# A nanobody against the Co-chaperone DjlA N-terminal domain-containing protein

An arginine in a loop near the target's C-terminus offered a binder a positive charge, hydrogen bonds and a long side chain to pack against. It lay beside a helical surface of the Co-chaperone DjlA N-terminal domain-containing protein from unclassified Bacteroidota.

Target sequence: MSSPMSRSVAGYHMLMILSAVDGRFNGKEDKIIRQFMEENLGQLPDLESEMDIISAMKSEDYALHFNTAMNDFYMDSTLDQRNHFLDMATRLVAADKQISKRENLFLNELYNAWEYEREI

Starting nanobody: EVQLVESGGGLVQTGDSLRLSCAASGSISNFLILAWFRQAPGKQRELVARVRRSGRTKYADFAKVRFTISRDTAKQTVYLQMSSLRPEDTAVYYCAVFLVLEEYWGQGTQVTVSS

The predicted pose of the binder on its target:
């Protein structure tokens, strides 16, 4: 049985999966990821090691891993931290003009699982 | 990409009940929020009711007692059951579905409640 990921590690893994697999970022995506890292810098172990984990993962395993990270983050976070993360994740997905509704699946699942209220 | 078609509107009398239907061209289980809005002439469009994928609902104050939102995922249909209708409920009623970054709207169905 593996230990749950910390909020910072789980958050980083989710952002990496949302940024579409190869770790390359445009300028907006880089700013969002750096903001997350700066807010969690003292809690993240080795970002290169965590990036290597995601980069080595086959894309068919992303859904299960995202679900695990989503739950681990929830269990290690406050409502304010979750709301802040949702804002960051949404900005990350919106910054990638190549993302379609289908490629937005993980973001929809995150909002649904955490019962986040979209302003409509 | 997603098309929504409302039906079930019409002319009714005060106190009547009416059920609105919204047929979707795709799976409604994939959306974050399914909702009904309404717009009376000269007024801003306002939320009537919405339901999340979890089944959790929220209603405008005027709708809490008299209206019920529901869905049938097998038929890809969203419903608004309206009871105890009043003249002030006269409006065009719109079905809408929401993702985090996208939304789709029907063309609306007229409900007119006479005295």
């Amino acid at each position: 049985m593996s230990s749950p990921m910390s909020r910072s590690v789980a958050g980083y893994h989710m952002l990496m999966i949302l940024s579409a697999v190869d770790g390359r970022f445009n300028g907006k995506e880089d700013k969002i990821i750096r903001q997350f890292m700066e807010e969690n810098l003292g809690q993240l172990p080795d970002l290169e090691s965590e990036m290597d984990i995601i980069s080595a993962m086959k894309s068919e395993d992303y859904a299960l891993h995202f679900n695990t990270a989503m739950n681990d983050f929830y269990m290690d976070s406050t409502l304010d931290q979750r709301n802040h993360f949702l804002d960051m994740a949404t900005r990350l997905v919106a910054a990638d003009k190549q993302i379609s509704k289908r490629e937005n699946l993980f973001l929809n699942e995150l909002y649904n699982a955490w019962e986040y209220e979209r302003e409509i | 990409e997603v098309q929504l078609v409302e039906s079930g509107g019409g002319l009714v009398q005060t106190g009547d009940s009416l059920r609105l239907s919204c047929a979707a061209s795709g799976s409604i289980s994939n959306f974050l929020i399914l909702a009904w809005f309404r717009q009376a002439p000269g007024k801003q469009r306002e939320l009537v009711a919405r339901v999340r994928r979890s089944g959790r609902t929220k209603y405008a104050d005027f709708a809490k007692v008299r209206f019920t939102i529901s869905r049938d995922t097998a038929k890809q249909t969203v419903y608004l059951q309206m009871s105890s209708l009043r003249p002030e409920d006269t409006a065009v009623y719109y079905c809408a579905v929401f993702l985090v970054l996208e939304e789709y709207w029907g063309q609306g169905t007229q409900v007119t409640v006479s005295s």

All structures and outcomes here were computed, so they are plausible estimates rather than measurements. Residues are numbered sequentially along each chain, not by an antibody scheme.

In the starting model, target Arg118 met the binder's Leu32 in CDR1 and Phe98, Leu99, Glu102 and Glu103 in CDR3. Each design mutated the baseline, meaning the best binder so far.

## CDR2 and the target's C-terminal loop

As a result of Ile33Tyr/Arg52Phe/Lys58Arg, predicted affinity decreased. Binder Arg52 had hydrogen-bonded to the backbone of target Tyr111 and Tyr116, which a phenylalanine side chain cannot do. In CDR1, Ile33 had rested against target Ile120, while CDR2's Lys58 had no steady contact. The variant could not be placed reliably, leaving the cause uncertain.

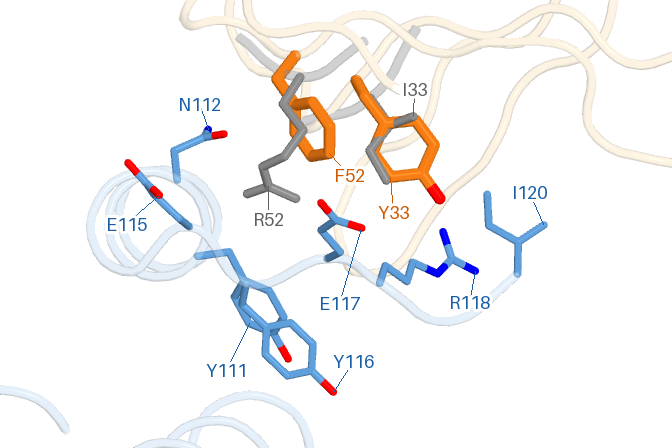
Arg52Phe and Ile33Tyr are shown with old side chains in gray, new ones in orange, and target residues including Tyr111, Tyr116 and Ile120 in blue. In every panel, a dashed line is a polar contact in that particular model; only those that persist from model to model count as bonds in the text.

The next design carried Asn30Ser/Arg52Ala/Glu102Asp, and its computed affinity worsened. No dependable pose emerged. Binder Asn30 had only grazed target Asn108, and Glu102 had met Arg118 through a backbone hydrogen bond. Truncating Arg52 was a plausible cause, since alanine lacks both its reach and its side-chain donors.

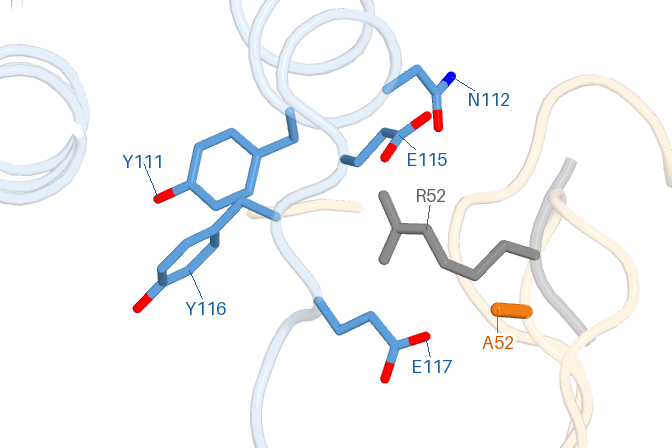
Arg52Ala is shown beside target Tyr111, Glu115 and Tyr116.

With Leu32Thr/Arg52Ser/Arg53Thr engineered in, the nanobody was predicted to be a looser partner. Binder Leu32 had packed against target Tyr111, Asn112 and Arg118, and Arg53 had formed a salt bridge with target Glu109. Short polar replacements probably could not preserve these contacts or those of Arg52, although their positions were unresolved.

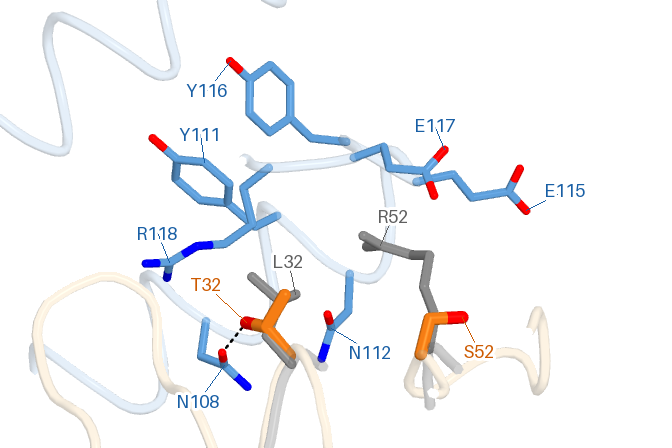
Leu32Thr and Arg52Ser are shown near target Tyr111, Asn112 and Arg118.

Benchmarked against the baseline, Arg50His/Arg52Phe/Val100Tyr ranked lower for predicted binding. Binder Arg50 had paired with target Glu117, while Val100 in CDR3 had nestled against target Leu107, Asn108 and Tyr111. Lost charge and added bulk were both suspects, and there was no trustworthy structure to inspect.

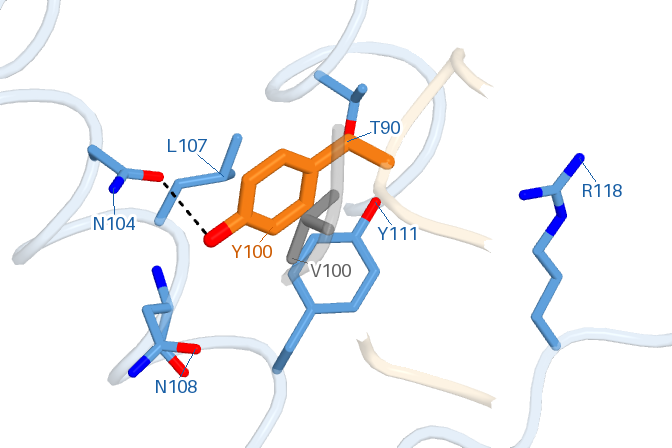
Val100Tyr is shown among target Leu107, Asn108 and Tyr111.

Were Arg50Met/Arg52Ile adopted, the target was expected to be held more weakly. Hydrophobic side chains could reproduce neither the salt bridge to target Glu117 nor the bonds to the nearby backbone. Although the pose was uncertain, this suggested that the acidic loop suited positively charged donors.

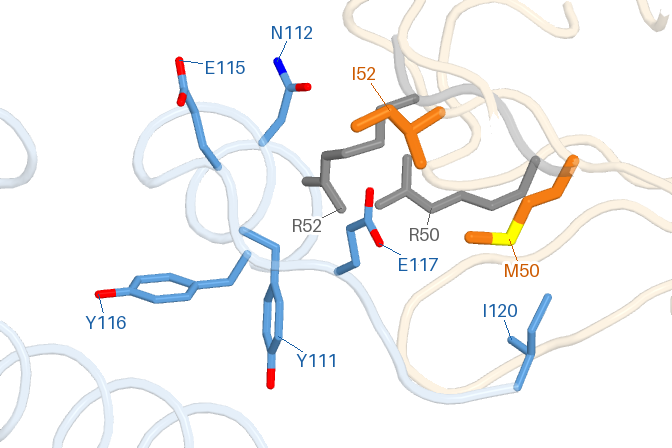
Arg50Met and Arg52Ile are shown near target Glu115, Glu117 and Ile120.

Leu32His/Arg52His lowered modelled affinity and gave no convincing complex. Histidine is more polar than leucine, shorter than arginine and mostly uncharged at neutral pH. It may therefore have served poorly both for packing against target Tyr111 and for reaching its backbone.

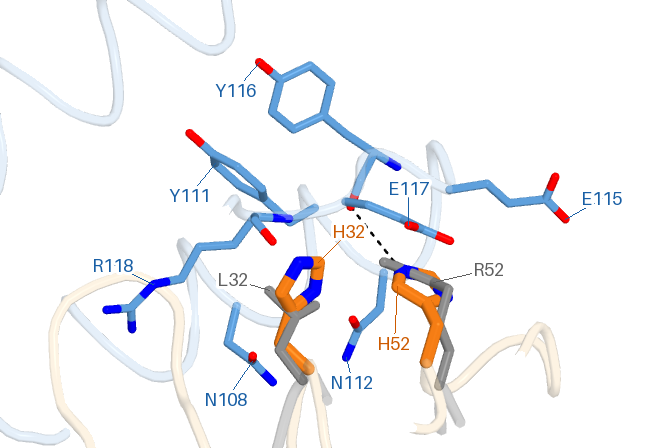
Leu32His and Arg52His are shown beside target Tyr111, Tyr116 and Arg118.

## CDR3 and the helical surface

Next came Leu99Tyr/Leu101His, and predicted affinity worsened. Binder Leu99 had lain against target Asn108, and Leu101 against Val93 and Ala94. The new arrangement was unclear, but a polar ring could have been costly on that nonpolar patch, as could extra bulk at position 99. The starting design remained the baseline.

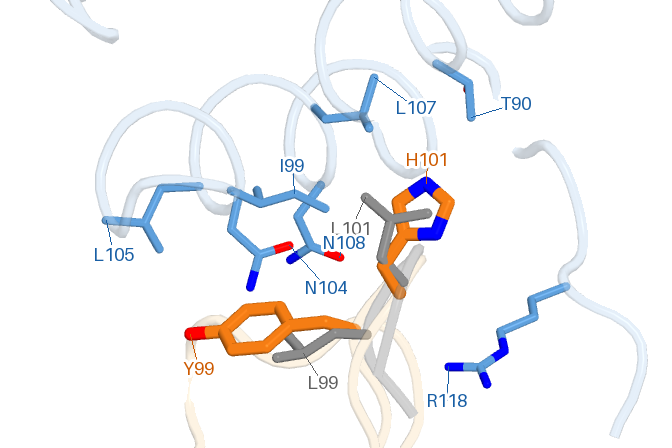
Leu99Tyr and Leu101His are shown near target Thr90, Leu107 and Asn108.

Once Leu101Phe/Glu103Asp was introduced, the nanobody was predicted to be a tighter partner, and it became the baseline. Binder Phe101 retained target Val93 and Ala94 and also reached target Thr90, Ile99 and Leu107. Asp103 preserved the salt bridge to Arg118. Elsewhere, binder Phe31 gained a backbone hydrogen bond to target Asn112, while Arg50 left Ile120. Fuller coverage of the hydrophobic patch was the likeliest explanation, though neither mutation was tested alone.

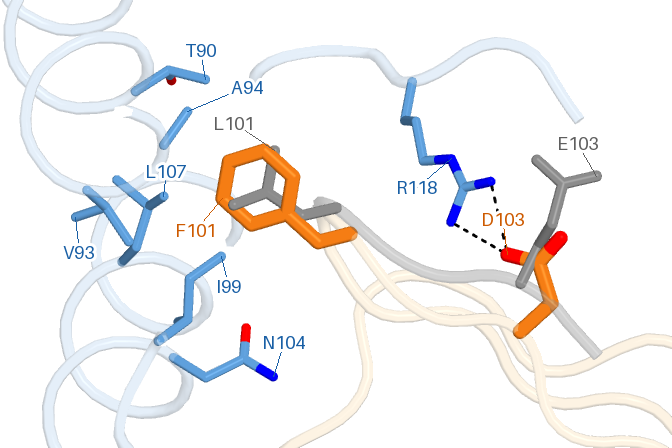
Leu101Phe and Glu103Asp are shown with target Val93, Ala94, Ile99, Leu107 and Arg118.

Compared with that baseline, Phe31Tyr/Glu102Asp ranked higher for predicted binding and was carried forward. Binder Tyr31 kept the backbone bond to target Asn112, while Asp102 exchanged a backbone bond with Arg118 for a hydrogen bond to target Asn104. Binder Ser54 gained a hydrogen bond to target Glu115, Arg56 a salt bridge to Glu117, and Leu99 packing against Asn104. The shorter acid may have suited the helix, with any benefit masked earlier by Asn30Ser/Arg52Ala.

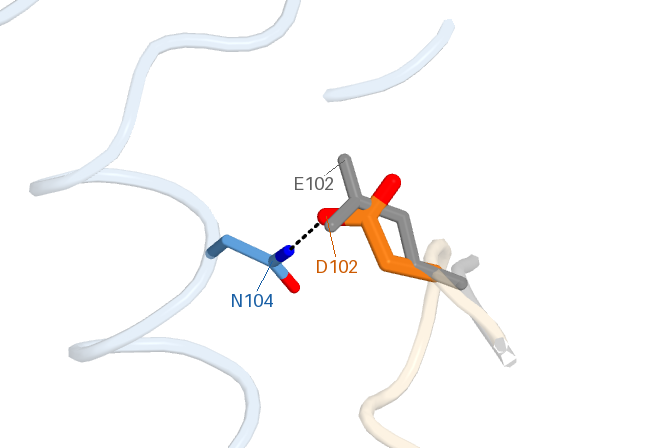
Glu102Asp is shown beside target Asn104.

## The surface around target Tyr111 and Asn112

Adopting Arg52Lys/Arg53Phe/Leu99Ile was expected to weaken the hold on the target. Binder Lys52 paired with target Glu117 instead of bonding to the backbone, and Phe53 kept the packing on Asn112 but lost Glu109. The links from binder Ser54 and Arg56 also disappeared. Ile99 made the same contacts as leucine, which pointed toward CDR2 as the cause.

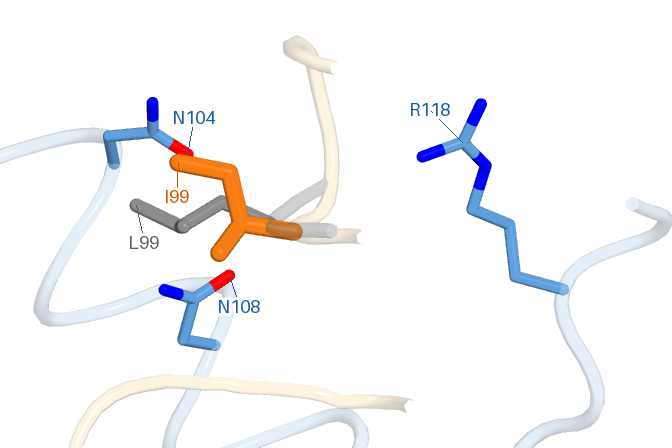
Leu99Ile is shown with target Asn104, Asn108 and Arg118.

With Leu32Phe/Val100Ile, computed affinity fell sharply, and the binder had no reliable placement. Both original side chains had pressed against target Tyr111. Because the replacements were still hydrophobic but larger, crowding was a reasonable inference.

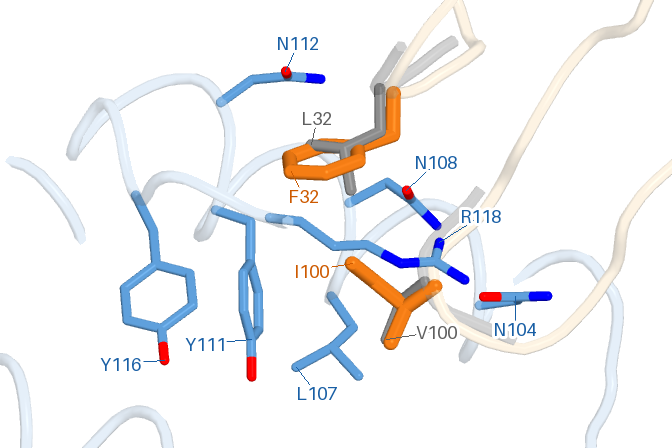
Leu32Phe and Val100Ile are shown around target Leu107, Asn108 and Tyr111.

Arg52Lys/Arg53Phe was then tried with Leu99 intact, and predicted affinity worsened greatly. Again the bonds to the target backbone, the Glu109 salt bridge and the links from binder Ser54 and Arg56 were lost. Lys52's pairing with Glu117 and new contacts from binder Asn30 and Leu32 to target Asn108 apparently did not compensate. The milder loss when Leu99Ile was included suggested that isoleucine helped, though its contacts did not show why.

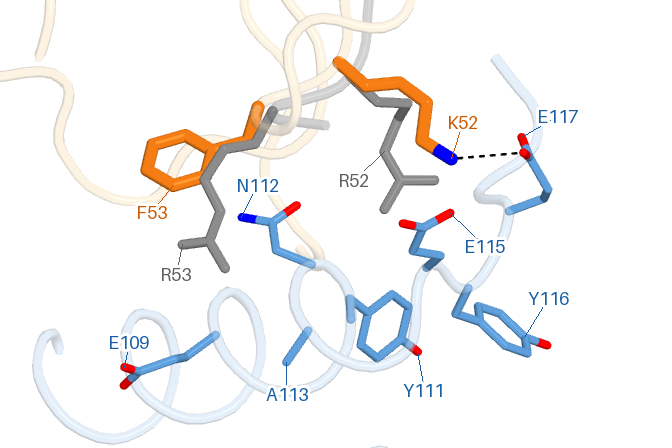
Arg52Lys and Arg53Phe are shown near target Glu109, Asn112 and Glu117.

Engineering in Leu32Gln/Phe98Asn/Val100Phe gave a far looser predicted partner, with no credible pose of its own. Binder Phe98 had packed against target Arg118 and Ile120. Amides at positions 32 and 98 probably sacrificed nonpolar packing, while a ring at 100 may have overfilled the space beside target Tyr111.

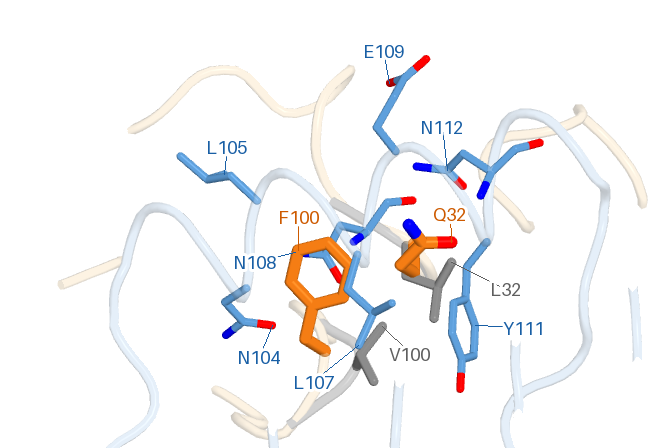
Leu32Gln and Val100Phe are laid onto the earlier design's pose near target Leu107, Asn108 and Tyr111.

## CDR1 and the helix's polar face

Against the baseline, Asn30Ile/Arg53Thr/Asp103Gln ranked far lower for modelled binding. It removed the charges that had paired with target Glu109 and Arg118, along with an amide that lightly brushed Leu105, Asn108 and Asn112. The complex was poorly defined, and any of these losses could have contributed.

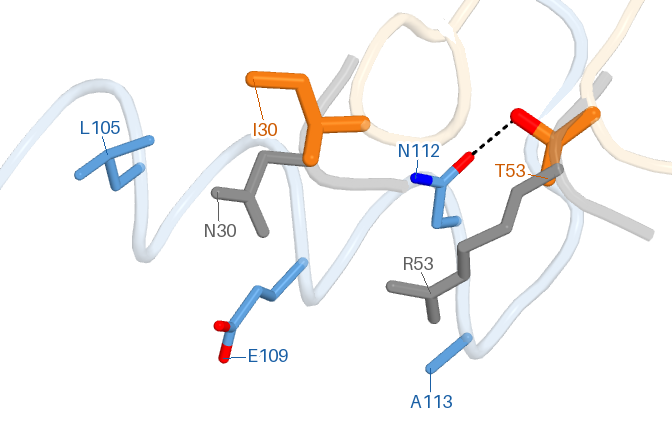
Asn30Ile and Arg53Thr are shown near target Leu105, Glu109 and Asn112.

With Tyr31Phe/Leu34Met/Leu99Ile adopted, the target was expected to be held more tightly, and this design became the baseline. The mutated residues explained little: binder Phe31 only skimmed target Asn112, Met34 had no steady contact, and Ile99 kept leucine's partners. Nearby, however, binder Ile28 settled against target Lys101 and Leu105, and Asn30 gained a backbone bond to Asn108. A shift in CDR1 may have outweighed CDR2's lost bonds to target Glu109, Glu115 and Tyr116.

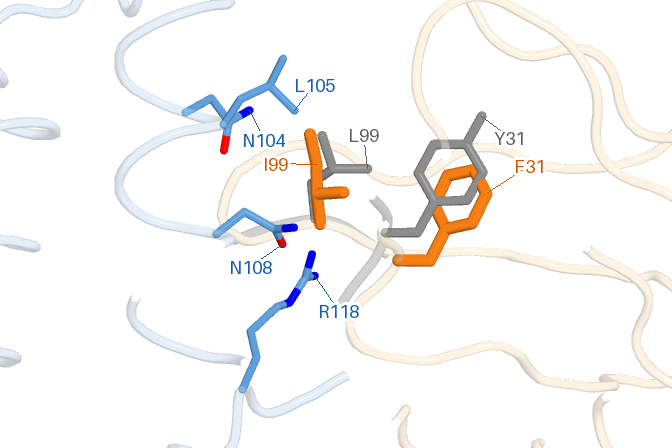
Tyr31Phe and Leu99Ile are shown with target Asn104, Leu105 and Asn108.

As a result of Asn30Ser/Ile99Leu, predicted affinity dropped steeply. Binder Ser30 kept the backbone bond to target Asn108 but lost asparagine's bonds to Glu109 and Asn112, perhaps for lack of reach. Binder Leu99 stopped packing against target Asn104, Phe101 lost its backbone bond there, and Ile28 left the helix. Restored contacts from Arg52 and Arg53 did not rescue the design, and either mutation could have contributed to the loss.

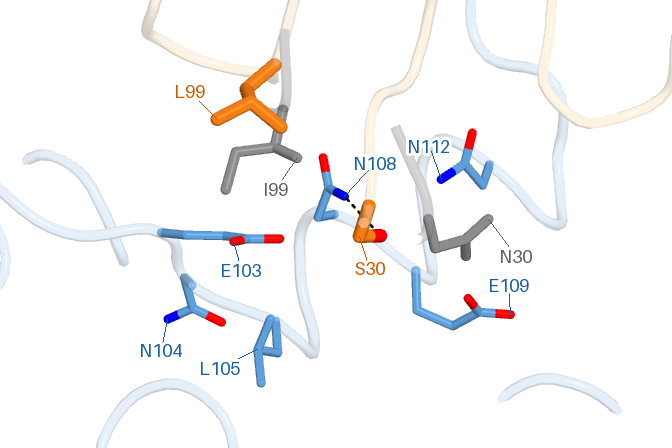
Asn30Ser and Ile99Leu are shown near target Asn104, Asn108, Glu109 and Asn112.

## The whole interface

The best design carried Leu34Met/Leu99Ile/Leu101Phe/Glu102Asp/Glu103Asp, with position 31 back at phenylalanine. It ranked far above the start for predicted binding, and its interface was modelled with moderate confidence.

Final nanobody: EVQLVESGGGLVQTGDSLRLSCAASGSISNFLIMAWFRQAPGKQRELVARVRRSGRTKYADFAKVRFTISRDTAKQTVYLQMSSLRPEDTAVYYCAVFIVFDDYWGQGTQVTVSS

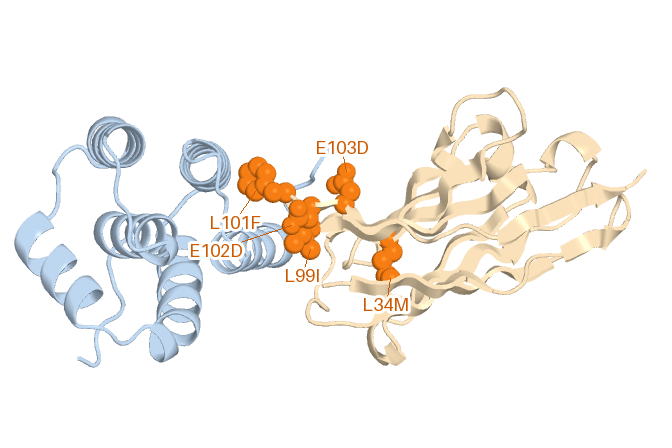
The final complex is shown with the target in pale blue, the binder in pale orange, and side chains that differ from the start as orange spheres.

The predictions favored a hydrophobic CDR3 segment followed by short acids. Binder Phe98 lay against target Arg118 and Ile120, branched Ile99 and compact Val100 followed the helix, and aromatic Phe101 covered the patch around Val93 and Ala94. Asp102 bonded to target Asn104, and Asp103 paired with Arg118.

In CDR1 they favored aliphatic packing from Ile28, Leu32 and Ile33, with an amide at position 30 to meet target Glu109 and Asn112. In CDR2 they favored keeping Arg50 and Arg52, both finally paired with target Glu117, whereas Arg53's salt bridge appeared dispensable. Because mutations came in groups, the cautions remained inferences: avoid replacing Arg52, even with lysine, enlarging Leu32 or Val100, removing the Asn30 amide, or putting polar side chains at binder positions 32, 98 and 101.